# Nanobody mutations at the RimM interface

A phenylalanine on a strand of ribosome maturation factor RimM, from a Bacteroidales bacterium, offers its ring to the framework of the nanobody studied here. Around it lie aliphatic side chains mixed with aspartates, asparagines and basic residues. All structures and binding changes below are computational predictions, not experimental observations.

Target sequence: MQSRNPQKQQHPPMNPKLSKYFDKSKLTKLGEIVAFKGTKGDVVLRLDNPNYDINSQEPVLVETDGYLVPFFVQEDSVFYSKNGDISLRFDTIQSNEDAAKVVRKAVYVSEDDLVIDEDADEEGYYNFKYANYDVFDQNDVLLGKIVDIDDIPGNPLIIIHNAFGEEILVPLNGAEVLAENDTIRTIKLAIPDGLLDINR

Starting nanobody: QVQLAESGGGLVQPGGSLRLSCSASGGDFELLNMGWYRQAPGKQRELVASISALDDDITNYADSVKGRFTISRDNVEKRVYLEMNNLKPEDTAVYYCNASDYDDYYWGQGTQVTVSS

Folding the sequences together gives this model.
């Protein structure tokens, strides 16, 4: 049993299986919780490195109020998005109200628990950042959410789903980034006349 | 799931002011990015203003409305507002309240704003 009064006593050691999580020199930042999803407290984890993966058998540490707090992942809750984000639920988070307390918080793992998939997509880095960003043109017209980037050699395409569920393709080579805001996940692109004619 | 209802539209003279309100139900309002969009006849729906979730109050405005319009939100009453000042005829449009999360957009039915002398 862990004492909650740290000024007055030596504490018994944490469970030996968990003690490795409190040595900060042995932790690696896995990513950040960028959103919640659904109604039951699922959260979306965005990895700092596309080659990282979650180890659902071990807890993660979430930075809260200057402390690293362990959370255990419900194994059957882990789902992967096409963009590399991971949807998951912590066993102590059962509502979106509770999930909100960890959104925008950093997630750490023990170096011993870090999973690196060396066979991960070697060319996938660009799709990773702008996943699910809202895209606007230079006239502030909403195009929709980025769902993927089709990395065609010489002609990469941004794949967008608009507010009506239709797919819009934007050639990356023809578009210029005018602005971005990572907190609300928006990007504004200059789209020259005729660039979107490829959708016809 | 999320249901949005706009109010406050109407007819106003150039240079006038209006305040739009949007009530939200059926979701966790404080976790949604909120915004106002507008659509004039024959035009595409365009962003007017947006405001971030989680009380960060990060706002974004279309260039055409900067300095004239102000977006705000009240997480207790679950409302988002658009204060529109110095209105111009080109502001005439149907104004839509918007909420968005990681996957989806949610829209109200819209409220007409007409700026005419």

Numbering is sequential along each chain, not by an antibody scheme. Mutations are always in the nanobody, and each variant is made from, and compared with, the best design so far.

## 1. Ile58 to Pro

Ile58, in CDR2, rests against target Thr183. With proline, predicted affinity falls sharply. No reliable pose emerges, perhaps because proline removes a backbone NH and strains this stretch of CDR2. Ile58 stays.

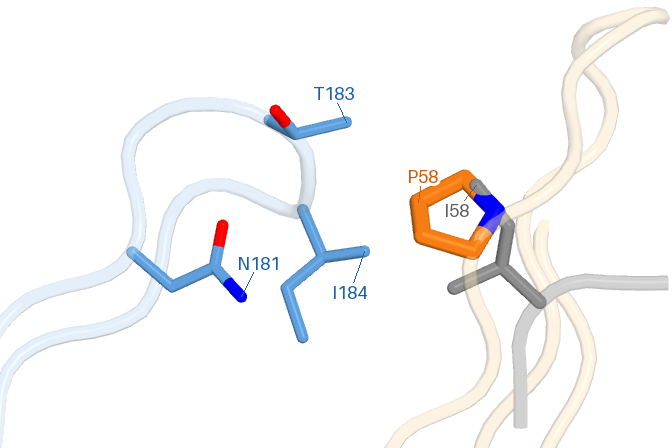
Ile58 to Pro near target Asn181, Thr183 and Ile184, with the old side chain gray, the new one orange and target residues blue. Dashes in these pictures mark polar contacts in a single prediction; the text follows the consensus of the predictions, so the two can differ.

## 2. Leu31 to Arg, Tyr102 to Glu

Leu31, in CDR1, touches target Phe36, Asn96 and Ala100. Tyr102, in CDR3, lies against target Ala35 and Val44 and hydrogen-bonds to Asn83, Asp85 and Asn132. The variant is predicted to bind much more weakly and is dropped. Its placement is uncertain. Both mutations put charge on partly nonpolar surfaces, and target Asp85 could repel the glutamate.

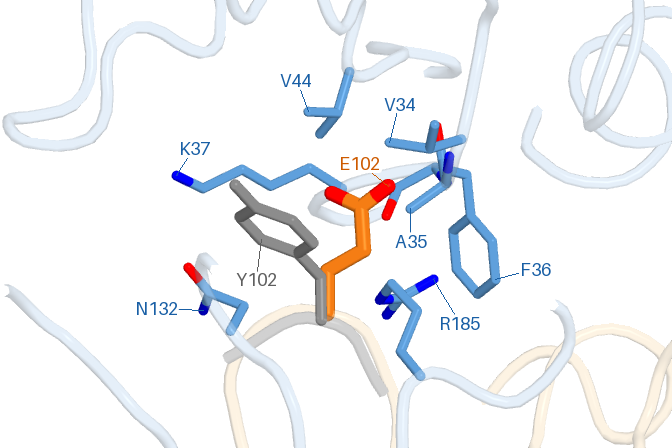
Tyr102 to Glu, overlaid on the earlier pose, near target Ala35, Val44 and Asn132.

## 3. Asp103 to Ser

Asp103, in CDR3, forms a salt bridge with target Lys37. Predicted affinity falls, and the aspartate stays. The model cannot place the variant with confidence. Serine may give up an attraction useful to the starting pose while being too small to offer packing instead.

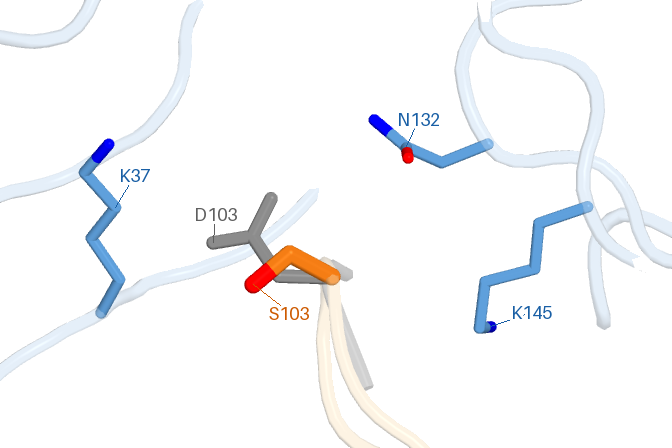
Asp103 to Ser near target Lys37, Asn132 and Lys145.

## 4. Asp28 to Val, Leu32 to Trp, Asp104 to Glu

In CDR1, Asp28 hydrogen-bonds to target Asn96, and Leu32 has no steady partner. Asp104, in CDR3, grazes target Lys145. This variant is predicted to bind more tightly and becomes the best design so far.

Val28 lies against target Asn96 and Glu97, Trp32 reaches Phe36, and Glu104 remains peripheral. Leu31 also gains contact with target Val103, and Ile58 with Ile184. Broader nonpolar contact may explain the gain, though no mutation can be credited alone.

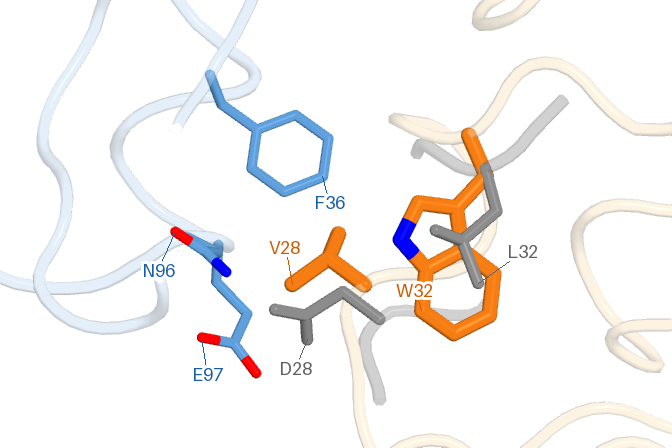
Asp28 to Val and Leu32 to Trp near target Phe36, Asn96 and Glu97.

## 5. Ser50 to Gly, Tyr105 to Arg

Ser50, in CDR2, only brushes target Ile184. Tyr105, in CDR3, covers target Leu142 and its neighbors, hydrogen-bonding to Asp134 and the backbone of Gly144 and Lys145. Predicted affinity falls steeply, so neither mutation is kept. There is no dependable pose. Glycine may loosen the strand, while arginine would bring positive charge beside target Leu142 and Lys145.

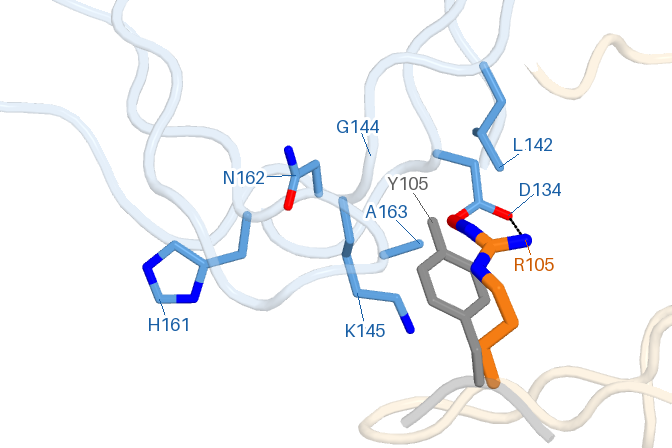
Tyr105 to Arg near target Asp134, Leu142 and Lys145.

## 6. Ser50 to Met, Tyr105 to Phe

The same positions change: Ser50, at the edge of target Ile184, and Tyr105, hydrogen-bonded beside Leu142. Predicted affinity rises, and both mutations carry forward.

Met50 reaches target Phe136, Ile184 and Thr186, plausibly filling space that serine leaves empty. Phe105 keeps most of the ring's packing without the hydroxyl's bonds, while nanobody Ser100 now hydrogen-bonds to target Asp134 and Lys145. The two mutations' shares are not separated here.

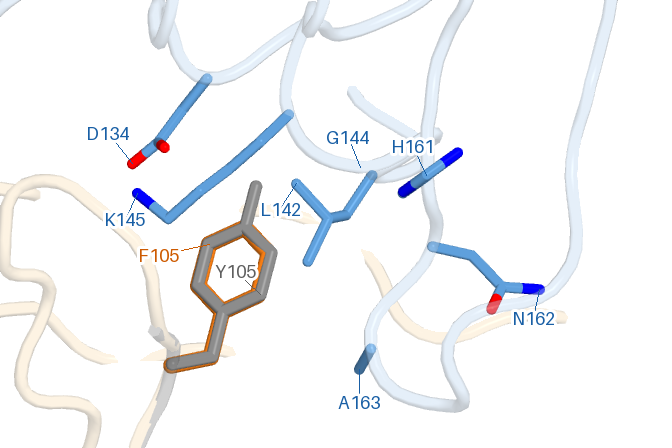
Tyr105 to Phe near target Asp134, Leu142, Gly144 and Lys145.

## 7. Ile58 to Leu, Tyr102 to Arg

Ile58 contacts target Thr183 and Ile184. Tyr102 sits among target Ala35, Val44 and Arg185, bonded to Asp85 and Asn132. The pair is predicted to bind far more weakly and is discarded. No trustworthy pose results. An arginine close to target Arg185 seems the harsher change, but leucine's different branching may contribute.

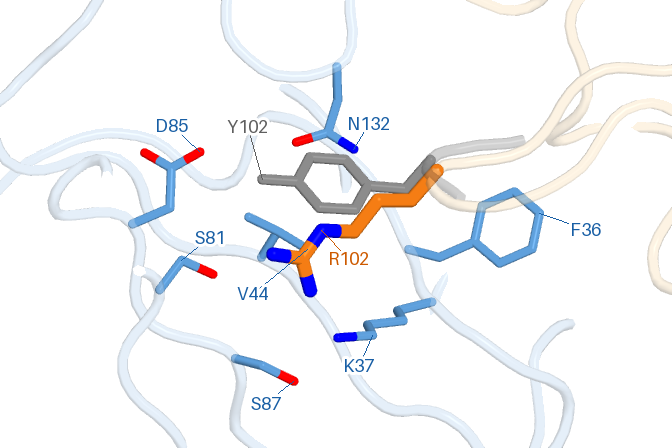
Tyr102 to Arg, overlaid on the earlier pose, near target Val44, Asp85 and Asn132.

## 8. Ser52 to Thr, Phe105 to Tyr

Ser52, in CDR2, skims target Thr183 and Ile184, while Phe105 lies over Asp134, Leu142, Gly144 and Lys145. Predicted affinity is essentially unchanged, and the mutations are not adopted.

Thr52 meets target Ile184, and Tyr105 recovers its hydrogen bonds. However, nanobody Ser100 loses its bond to target Asp134, and Asn33 loses hold of Ile184. These gains and losses may cancel.

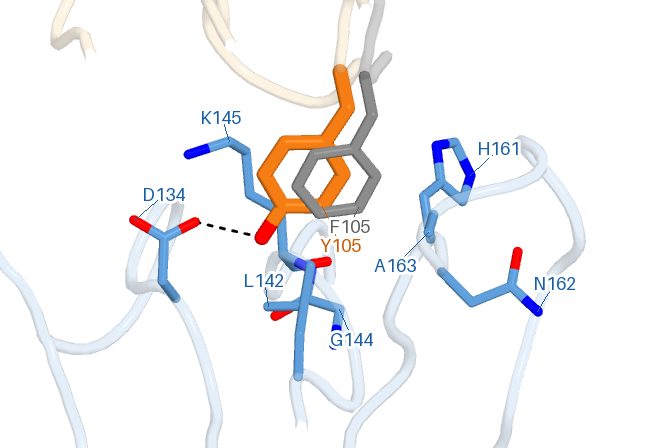
Phe105 to Tyr near target Asp134, Gly144, Lys145 and Asn162.

## 9. Asp103 to Leu

Asp103 now makes only glancing contact with target Lys37, Asn132 and Lys145. Leucine is predicted to bind about as well, so the best design so far stands. Leu103 touches target Val147 and bonds through its backbone to Asn132. With the earlier salt bridge already absent, the charge seems dispensable.

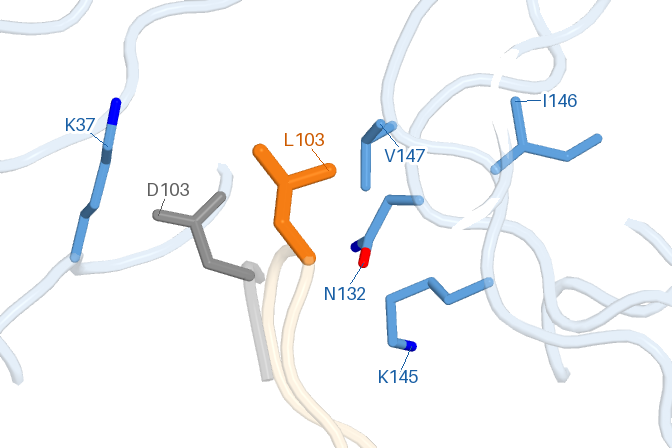
Asp103 to Leu near target Lys37, Asn132 and Val147.

## 10. Asn33 to Asp, Asp103 to Tyr

Asn33, in CDR1, touches target Ile184 and hydrogen-bonds to its backbone. Asp103 remains loosely engaged near target Lys37. Tighter binding is predicted, making this the best design so far.

Asp33 stays against target Ile184 and forms a salt bridge with Arg104. Tyr103 settles on target Ala35, and neighboring Tyr102 gains packing and a hydrogen bond with target Arg46. Charge pairing, better seating of CDR3, or both could account for the gain.

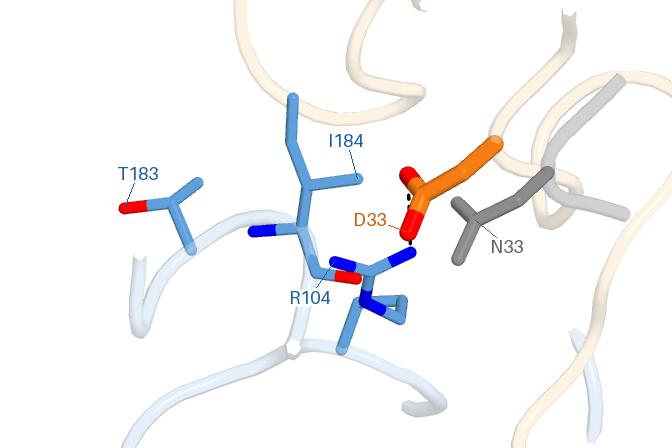
Asn33 to Asp near target Arg104, Thr183 and Ile184.

## 11. Leu31 to Phe, Phe105 to Tyr

Leu31 touches target Val103 and bonds through its backbone to Arg104. Phe105 still covers the patch around target Leu142. Predicted affinity falls, and both mutations are set aside.

Each new residue gains contacts: Phe31 with target Ala100 and Arg104, and Tyr105 through its hydroxyl. Yet nanobody Asp33 and Ile58 leave target Ile184, and framework Arg45 loses its backbone bond to Leu142. The added bulk may shift the whole nanobody.

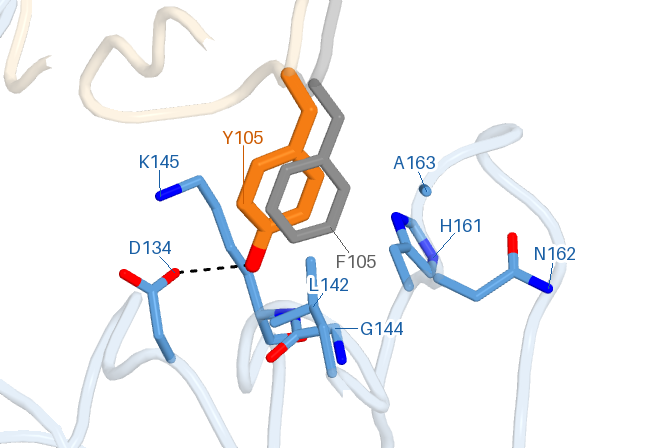
Phe105 to Tyr near target Asp134, Leu142, Asn162 and Ala163.

## 12. Asp101 to Tyr, Tyr103 to Lys

Asp101, in CDR3, hydrogen-bonds through its backbone to target Lys145, and Tyr103 rests on target Ala35. Much weaker binding is predicted, and the variant is dropped. Its pose is unresolved. Losing an acid and adding a base probably suits the nearby target Lys37 and Lys145 poorly.

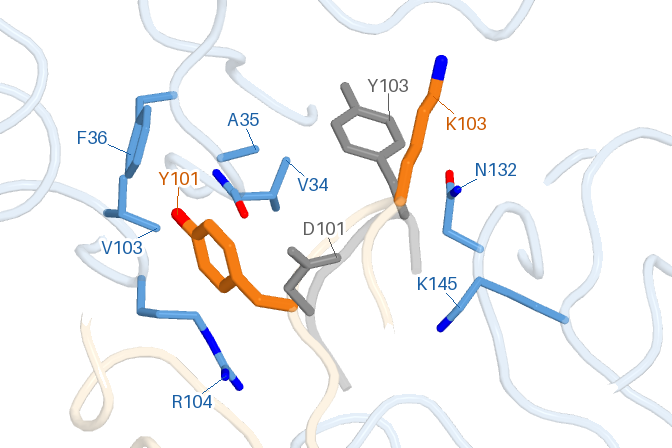
Asp101 to Tyr and Tyr103 to Lys, overlaid on the earlier pose, near target Ala35, Asn132 and Lys145.

## 13. Phe105 to Met

Phe105 contacts target Asp134, Leu142, Gly144 and Lys145. With methionine, predicted affinity rises, giving a new best design so far. Met105 touches only target Asp134 and Leu142, so the contacts do not explain the gain. A flexible nonpolar chain may fit more easily than a rigid ring.

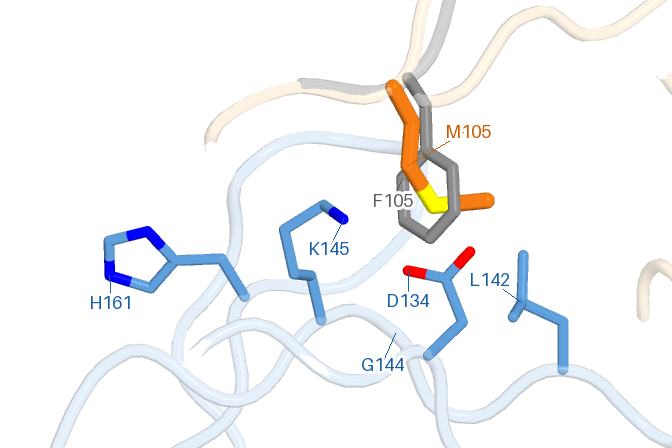
Phe105 to Met near target Asp134, Leu142 and Lys145.

## 14. Asp33 to Arg, Ala53 to Tyr, Tyr102 to Arg

Asp33 lies against target Ile184, and Ala53, in CDR2, just reaches target Arg104. Tyr102 occupies a pocket of target Val34, Ala35, Arg46 and Arg185, hydrogen-bonding to Asp85 and Asn132. The variant is predicted to bind far more weakly and is not kept. No pose is convincing. Adding arginines opposite the target's own may cause repulsion, and Tyr53 may crowd the interface.

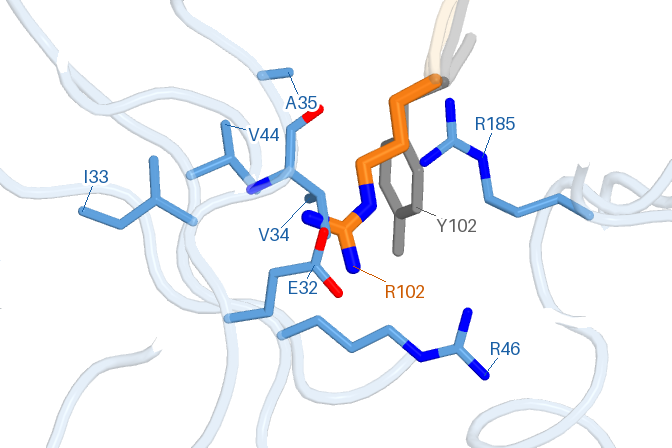
Tyr102 to Arg, overlaid on the earlier pose, near target Val34, Arg46 and Arg185.

## 15. Asp33 to Ile, Asp101 to Trp, Tyr102 to Met

Asp33 touches target Ile184, Asp101 bonds to Lys145, and Tyr102 fills its pocket beside Asp85. Predicted affinity falls heavily, and all three are discarded. The complex cannot be modelled reliably. Removing acids from beside a basic surface could matter, as could losing the tyrosine's ring and hydroxyl.

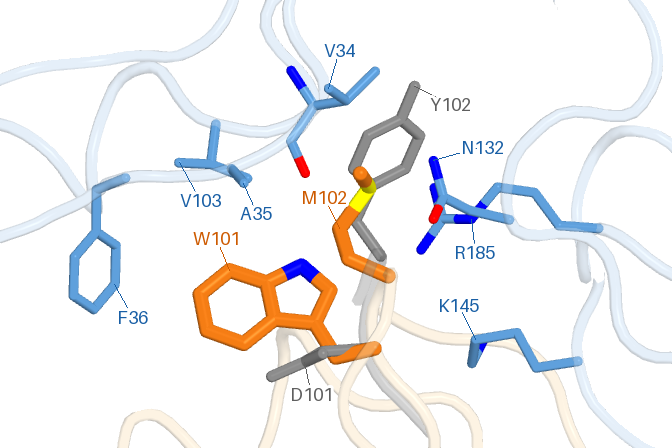
Asp101 to Trp and Tyr102 to Met, overlaid on the earlier pose, near target Ala35, Asn132, Lys145 and Arg185.

## 16. Tyr102 to Trp

Tyr102 lies between target Val34, Ala35, Arg46 and Arg185, bonded to Asp85 and Asn132. Tryptophan is predicted to bind much more weakly, so tyrosine stays.

Trp102 keeps most of the packing and still bonds to target Asn132, but loses Asp85 altogether. This isolated change suggests that the pocket needs tyrosine's shape and hydroxyl, and that an aromatic ring is not enough.

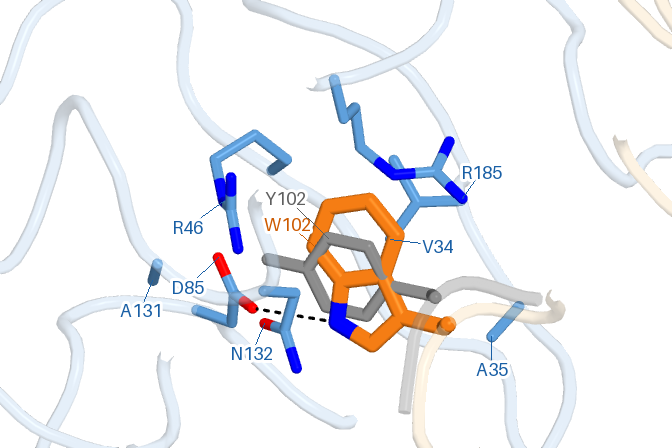
Tyr102 to Trp near target Arg46, Asp85, Asn132 and Arg185.

## 17. Met50 to Arg, Tyr103 to Lys

Met50 contacts target Phe136, Ile184 and Thr186, and Tyr103 touches Ala35. Predicted affinity falls a long way, and neither mutation is retained. The pose is again uncertain. Arginine would likely bury a charge on a nonpolar patch, while lysine brings another toward a basic region.

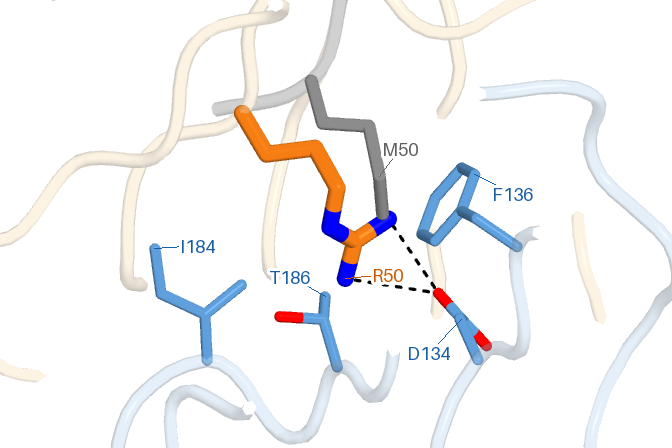
Met50 to Arg near target Asp134, Phe136, Ile184 and Thr186.

## The final design

Variant 13 is the best overall, with a confidently modelled interface, and is predicted to bind far more tightly than the start. It carries Val28, Trp32, Asp33, Met50, Tyr103, Glu104 and Met105.

Final nanobody: QVQLAESGGGLVQPGGSLRLSCSASGGVFELWDMGWYRQAPGKQRELVAMISALDDDITNYADSVKGRFTISRDNVEKRVYLEMNNLKPEDTAVYYCNASDYYEMYWGQGTQVTVSS

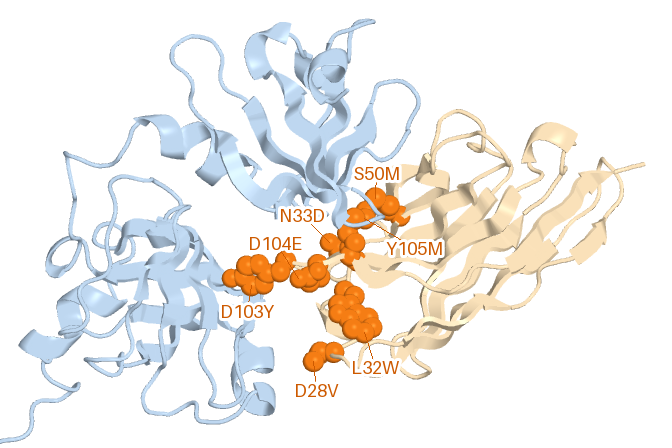
The final complex, with RimM pale blue, the nanobody pale orange and side chains that differ from the start as orange spheres.

## What RimM wants from a binder

The predictions favor tyrosine at nanobody position 102, with its ring against target Val34, Ala35, Arg46 and Arg185 and hydrogen bonds to Asp85 and Asn132. Every variant replacing it has much lower predicted affinity, though only tryptophan is tested alone.

They also favor nonpolar cover for target Phe136, Leu142 and Ile184, supplied by nanobody Met50, Ile58 and Met105 together with framework Tyr37, Leu47 and Trp107. Framework Arg45 and Leu47 add backbone hydrogen bonds to target Leu142 and Asp140, while Ser100 and Asp101 engage target Asp134 and Lys145. At the other edge, Val28 and Leu31 cover target Phe36, Ala100 and Val103. Asp33 and Tyr103 are favored as a pair, although the salt bridge to target Arg104 does not persist in the final model.

The predictions disfavor proline at position 58 and serine at 103. They also argue against added positive charge: every variant introducing arginine or lysine is predicted to bind much more weakly, although each has more than one mutation. Extra bulk or hydrogen bonds offer no assured gain when they cost contacts elsewhere.